# Side-chain substitutions in a minibinder against a phosphoesterase

The target was a phosphoesterase from Brevibacteriaceae.

Target sequence: MLPSDSSDELLSVGVTIDIPEPYGSELRGRRLQFGDARAETIPAHITIIPPCTIPAGSWPGVREHIVEVADQTSPFTIELRGTGTFRPVSPVVFVAVANGIAHCQSLSAQLRQGVLDQDLAFPYHPHVTIAQELDDERLDIAYDALADFELSFMVHGFGVYLHGPDGEWRLQDRVHFGP

Starting binder sequence: MSELKQIMHALFLYFTDERARGIKDYEKIRTFIVTLDSGKEVIVKASITELEKELVDYYKSEGLLGKPPY

All structures and binding outcomes described here were predicted by computation, and none was measured in an experiment.

## 1. Leu13→Phe + Val56→Ala

The mutant Leu13→Phe + Val56→Ala ranked far lower than the starting design, which remained the incumbent. In binder helix 1, Leu13 had rested against target Pro123 and His125, whereas phenylalanine kept only His125. In helix 2, alanine lost valine's contact with target Pro88. Binder Phe15 now reached that proline, but Lys5, His9 and Leu55 all lost interactions. Either the bulkier ring or the shortened side chain could have unsettled the fit.

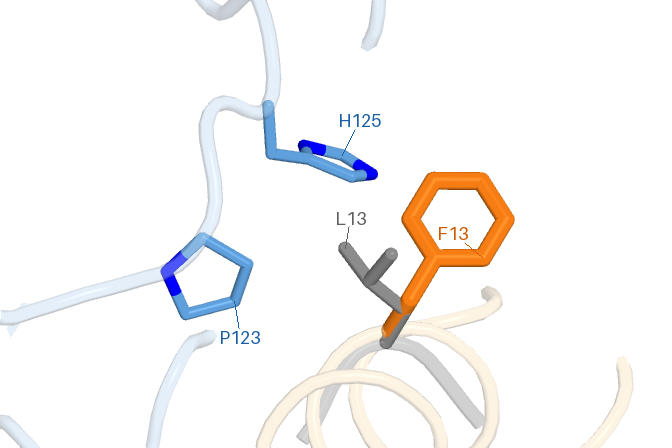
Leu13→Phe beside target Pro123 and His125, with the old side chain gray, the new one orange and target residues blue. Here and below, any dashes link polar atoms that lie close in one sampled model; the text follows the consensus of the predictions, so the two can differ.

## 2. Lys5→Arg + Tyr70→Leu

With Lys5→Arg + Tyr70→Leu, the design ranked lower. Position 5 in helix 1 exchanged a hydrogen bond to the backbone of target Leu120 for a salt bridge with Asp119. At the binder's C terminus, leucine retained target Pro50 and Tyr124 but lost Thr47, His127 and the hydrogen bond to the His125 backbone. Removing tyrosine's ring and hydroxyl was a plausible cost, although neither substitution was tested alone.

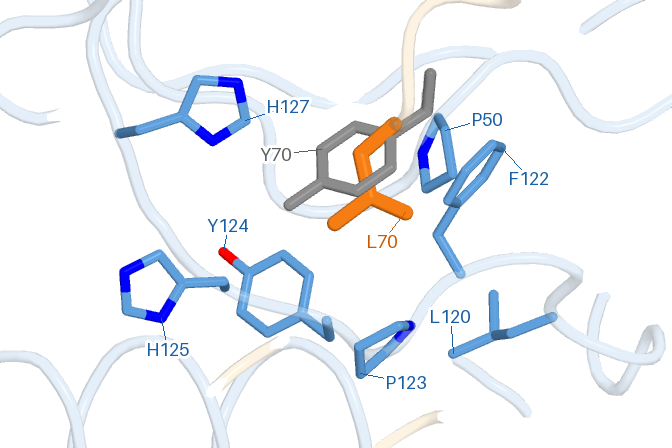
Tyr70→Leu among target Pro50, Tyr124, His125 and His127.

## 3. Ala20→Gly + Tyr59→Met

Ala20→Gly + Tyr59→Met ranked far below the incumbent. Binder Ala20 had only grazed target Thr83 and Tyr143, and glycine made no lasting contact. In helix 2, methionine preserved tyrosine's packing against target Val89 and Phe122 but lost its hydrogen bond to the Ala121 backbone. That loss may have mattered, as may glycine's tendency to destabilize a helix.

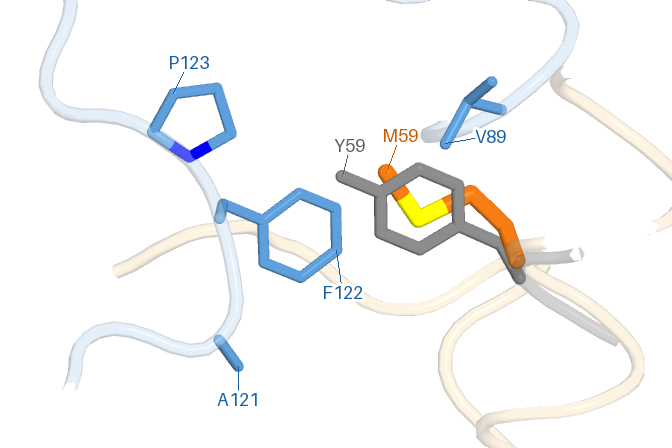
Tyr59→Met near target Val89, Ala121 and Phe122.

## 4. His9→Leu + Tyr59→Ile

Combining His9→Leu + Tyr59→Ile gave a far lower rank. From their separate helices, binder His9 and Tyr59 had both hydrogen-bonded to the backbone of target Ala121 and leaned on Phe122. Aliphatic side chains cannot supply such bonds. The mutant could not be placed reliably on the target, so its own contacts remained unknown.

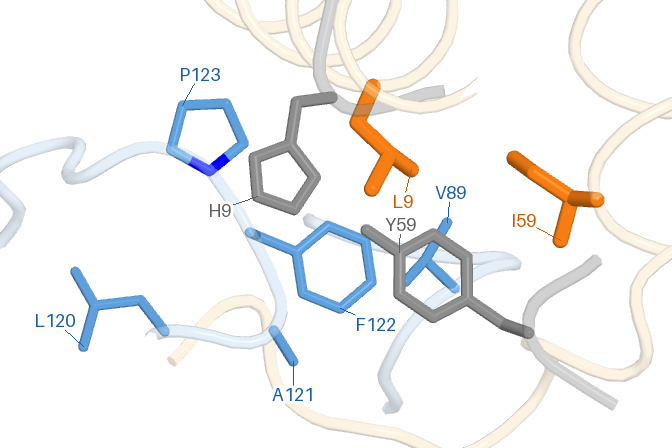
His9→Leu + Tyr59→Ile with target Val89, Ala121, Phe122 and Pro123.

## 5. Leu13→Ile + Glu52→Val

Leu13→Ile + Glu52→Val ranked about level with the incumbent and was not retained. Isoleucine still met target Pro123 and His125, and valine in helix 2 took over glutamate's packing against target Pro88. This suggested that the latter contact needed carbon surface more than charge.

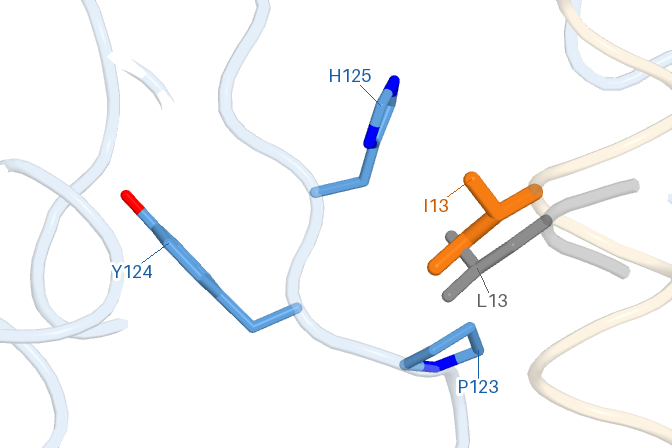
Leu13→Ile beside target Pro123, Tyr124 and His125.

## 6. Tyr59→Glu

The single substitution Tyr59→Glu ranked far lower. Tyrosine had covered target Val89 and Phe122 while donating a hydrogen bond to the Ala121 backbone, and the mutant had no dependable bound arrangement. A short, charged side chain was probably a poor replacement for an aromatic ring on this nonpolar patch.

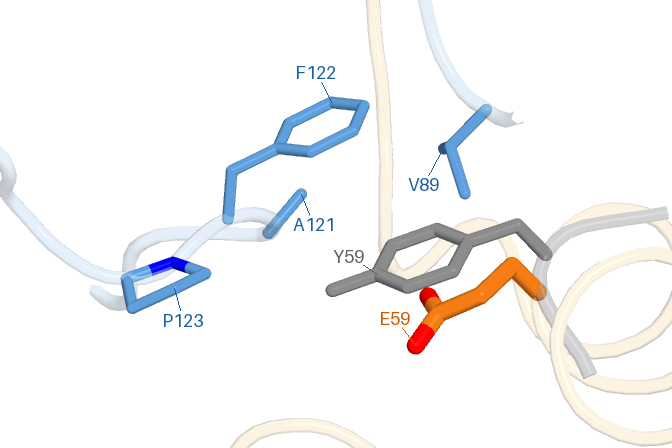
Tyr59→Glu, laid onto the incumbent's pose, near target Val89, Ala121 and Phe122.

## 7. Pro69→Ile

Pro69→Ile ranked higher and became the incumbent. In the binder's terminal loop, isoleucine kept proline's contacts with target Phe86 and Phe122 and added both packing and a backbone hydrogen bond to Ser90. Proline restricts the backbone and lacks an amide hydrogen, so replacing it may have let the loop pair more closely with the target.

Elsewhere, binder Phe15 gained target Pro88, and binder Lys67 gained target Phe122. Binder Phe12, Leu55 and Tyr70 lost their packing against target Phe122, Val89 and Thr47, respectively.

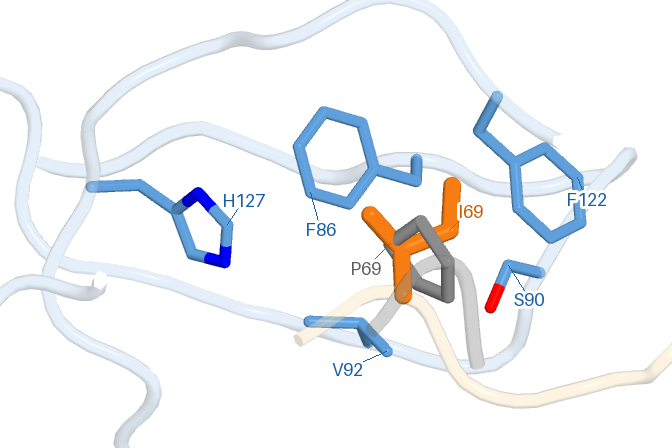
Pro69→Ile among target Phe86, Ser90 and Phe122.

## 8. Lys5→Glu + Tyr59→Glu

Against the new incumbent, Lys5→Glu + Tyr59→Glu ranked far lower. In that incumbent, Lys5 formed a salt bridge with target Asp119 and a hydrogen bond to the Leu120 backbone, while binder Tyr59 lay against target Val89 and Phe122. No trustworthy placement emerged for the mutant. Repulsion from Asp119 may have contributed, but Tyr59→Glu had already been very damaging alone.

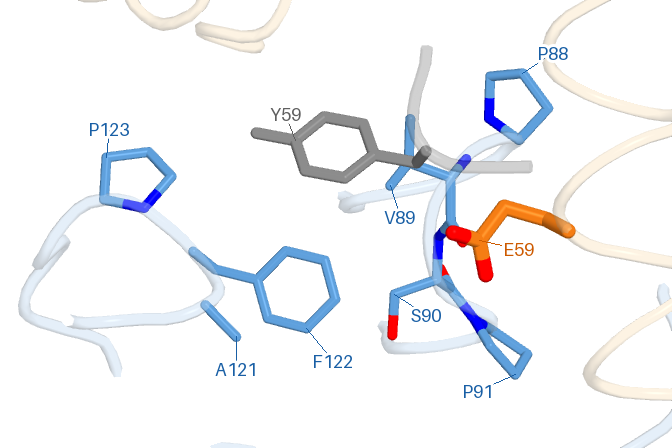
Tyr59→Glu, superimposed on the incumbent's pose, with target Val89, Ser90 and Phe122.

## 9. Arg19→Gln + Val56→Phe

The rank fell sharply with Arg19→Gln + Val56→Phe. Arg19 in helix 1 had hydrogen-bonded to the backbone of target Arg87, and Val56 in helix 2 had touched target Pro88. The mutant docked differently, with its glutamine against target Ala102 and Gln105 and its phenylalanine against target Arg81, Ala96, Val97 and Ala98. Loss of arginine's reach or crowding near Pro88 could have disfavored the original arrangement.

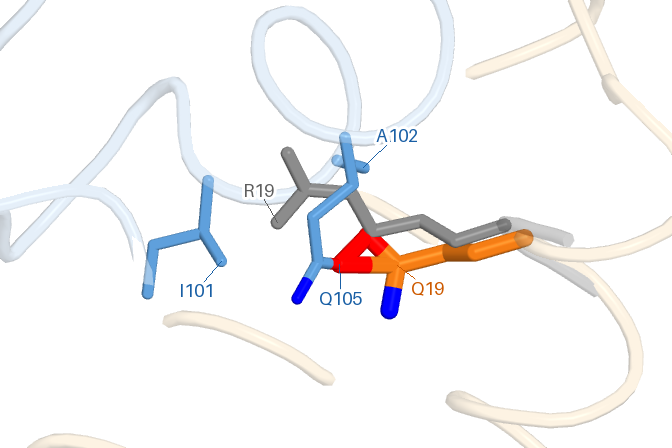
Arg19→Gln near target Ile101, Ala102 and Gln105, with the old binder laid onto the new pose.

## 10. Leu55→Met + Pro68→Ile

Leu55→Met + Pro68→Ile ranked lower than the incumbent. In helix 2, methionine settled against target Val89, which leucine had only brushed. In the loop, isoleucine kept proline's contact with target Gln132 and added Pro91, Val92 and Glu133. Binder Phe15 lost target Pro88, but the otherwise broader packing did not explain the decline.

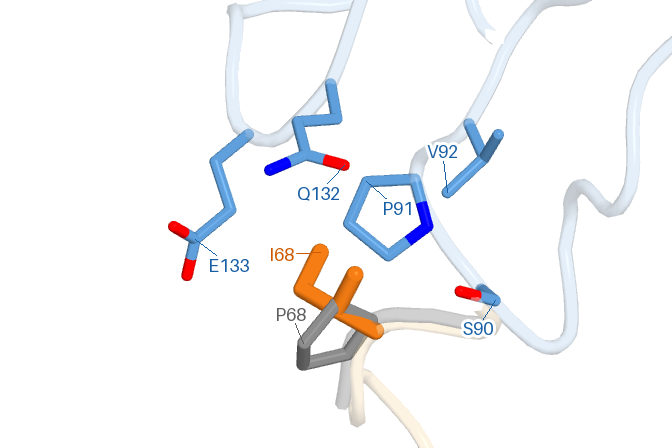
Pro68→Ile beside target Pro91, Val92, Gln132 and Glu133.

## 11. Glu54→Met + Pro68→Val

The mutant Glu54→Met + Pro68→Val ranked higher, and both substitutions joined Ile69 in the incumbent. Position 54 in helix 2 had no persistent target contact before or after. Valine kept target Gln132 and reached Glu133, while binder Arg19 gained a hydrogen bond to the backbone of target Thr85.

Isoleucine had also reached Glu133 in mutant 10, so that contact alone could not account for the gain. The smaller valine may have fitted better, or the accompanying helix substitutions may have made the difference.

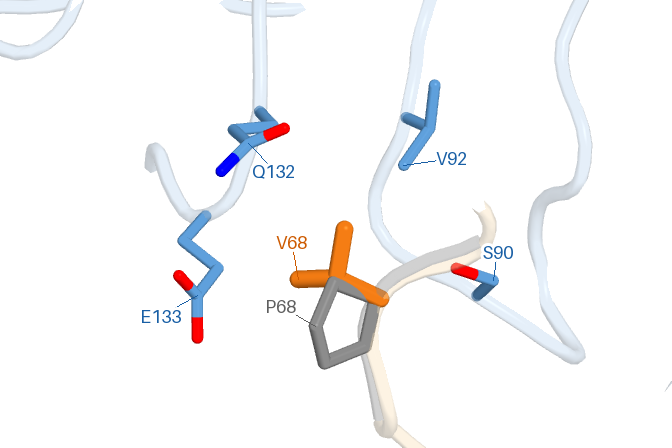
Pro68→Val near target Val92, Gln132 and Glu133.

## 12. Phe15→Tyr + Thr16→Ser

Introducing Phe15→Tyr + Thr16→Ser into helix 1 lowered the rank. Tyrosine met target Pro88 as phenylalanine had. Serine kept target Phe86 but lost Phe94, and binder Arg19 lost its bond to target Thr85. The contacts pointed to threonine's missing methyl group, although the added tyrosine hydroxyl could not be excluded as a cause.

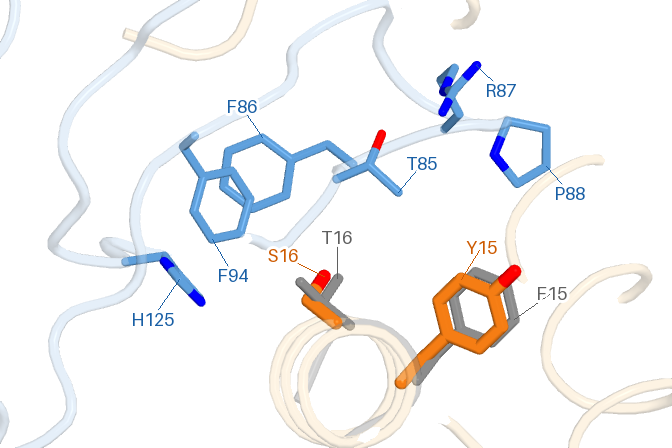
Phe15→Tyr + Thr16→Ser with target Phe86, Pro88 and Phe94.

## 13. Tyr59→Ile

On its own, Tyr59→Ile ranked far lower. Isoleucine held target Val89 but no longer reached Phe122. Binder Lys5 lost its links to target Asp119 and Leu120, and binder His9 lost its bond to target Ala121. New packing by binder Thr16 and Leu55 did not compensate. Hydrophobicity alone thus seemed insufficient, and tyrosine's long, flat side chain may also have helped seat helix 1.

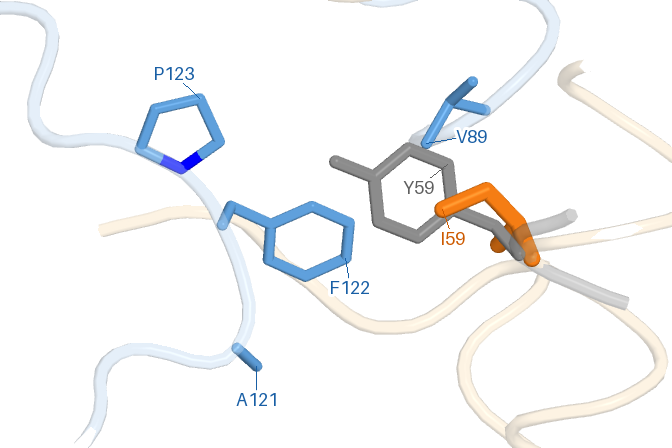
Tyr59→Ile beside target Val89, Ala121 and Phe122.

## 14. Phe12→Leu

Phe12→Leu left the rank essentially unchanged, and the incumbent stayed. In helix 1, leucine retained target Val89 and Pro123 but lost Phe86. Hydrogen bonds from binder Asp17 to target His125 and from binder Arg19 to target Thr85 also disappeared. The remaining nonpolar packing apparently sufficed.

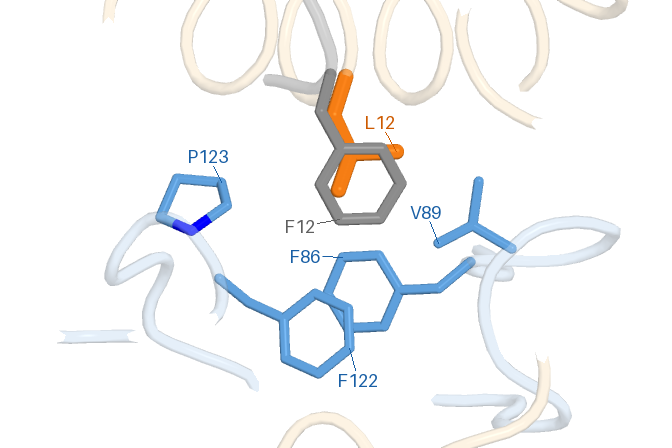
Phe12→Leu among target Phe86, Val89 and Pro123.

## 15. Thr16→Val

Thr16→Val ranked about the same as the incumbent and was not carried forward. Valine, similar in shape to threonine, kept target Phe86 and Phe94 and added His125. The binder lost the Lys5 salt bridge and the same Asp17 and Arg19 hydrogen bonds as in mutant 14. Together with the serine mutant, this suggested that a branched shape mattered more here than a hydroxyl.

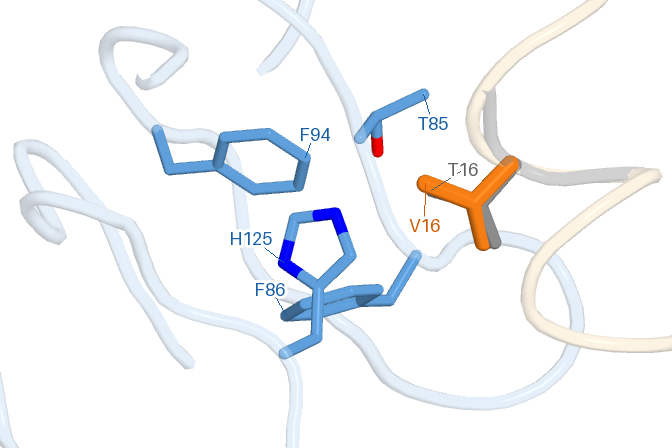
Thr16→Val near target Phe86, Phe94 and His125.

## The final design

The best design was mutant 11, which carried Glu54→Met + Pro68→Val + Pro69→Ile. It ranked far higher than the starting design, and its interface was predicted with confidence.

Final binder sequence: MSELKQIMHALFLYFTDERARGIKDYEKIRTFIVTLDSGKEVIVKASITELEKMLVDYYKSEGLLGKVIY

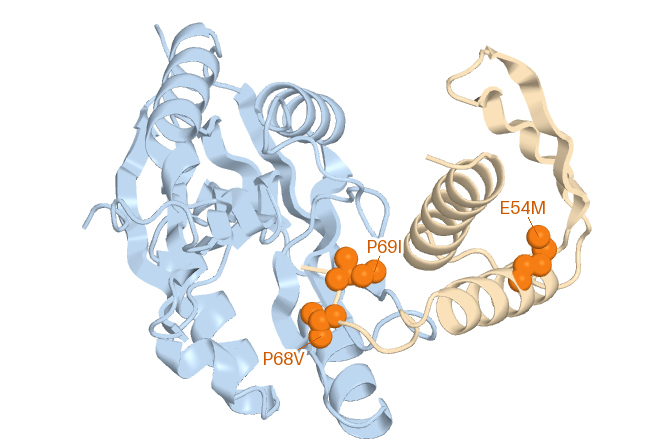
The final complex, with the target pale blue, the binder pale orange and the side chains that differ from the start as orange spheres.

## What the predictions favored

The favored binder covered two largely nonpolar target loops, Phe86 to Ser90 and Ala121 to Pro123, and hydrogen-bonded to their backbones. Its clearest requirement was tyrosine at position 59, spanning target Val89 and Phe122. Glutamate and isoleucine each ranked far lower there, as did the paired mutant containing methionine.

Along binder helix 1, the predictions favored keeping Lys5 near target Asp119, with binder His9 and Arg19 bonding to the target backbone. Position 12 accepted phenylalanine or leucine, position 13 leucine or isoleucine, and position 16 threonine or valine. In the binder's terminal loop, Ile69, with its backbone bond to target Ser90, gave the only gain traceable to a single substitution. Val68 was favored together with Met54, and Tyr70 was best retained.

On the less direct evidence of paired substitutions, the predictions discouraged phenylalanine at binder position 13, serine at 16, glycine at 20, and either alanine or phenylalanine in place of Val56. Side chains of fitting size and shape appeared to matter more than additional contacts.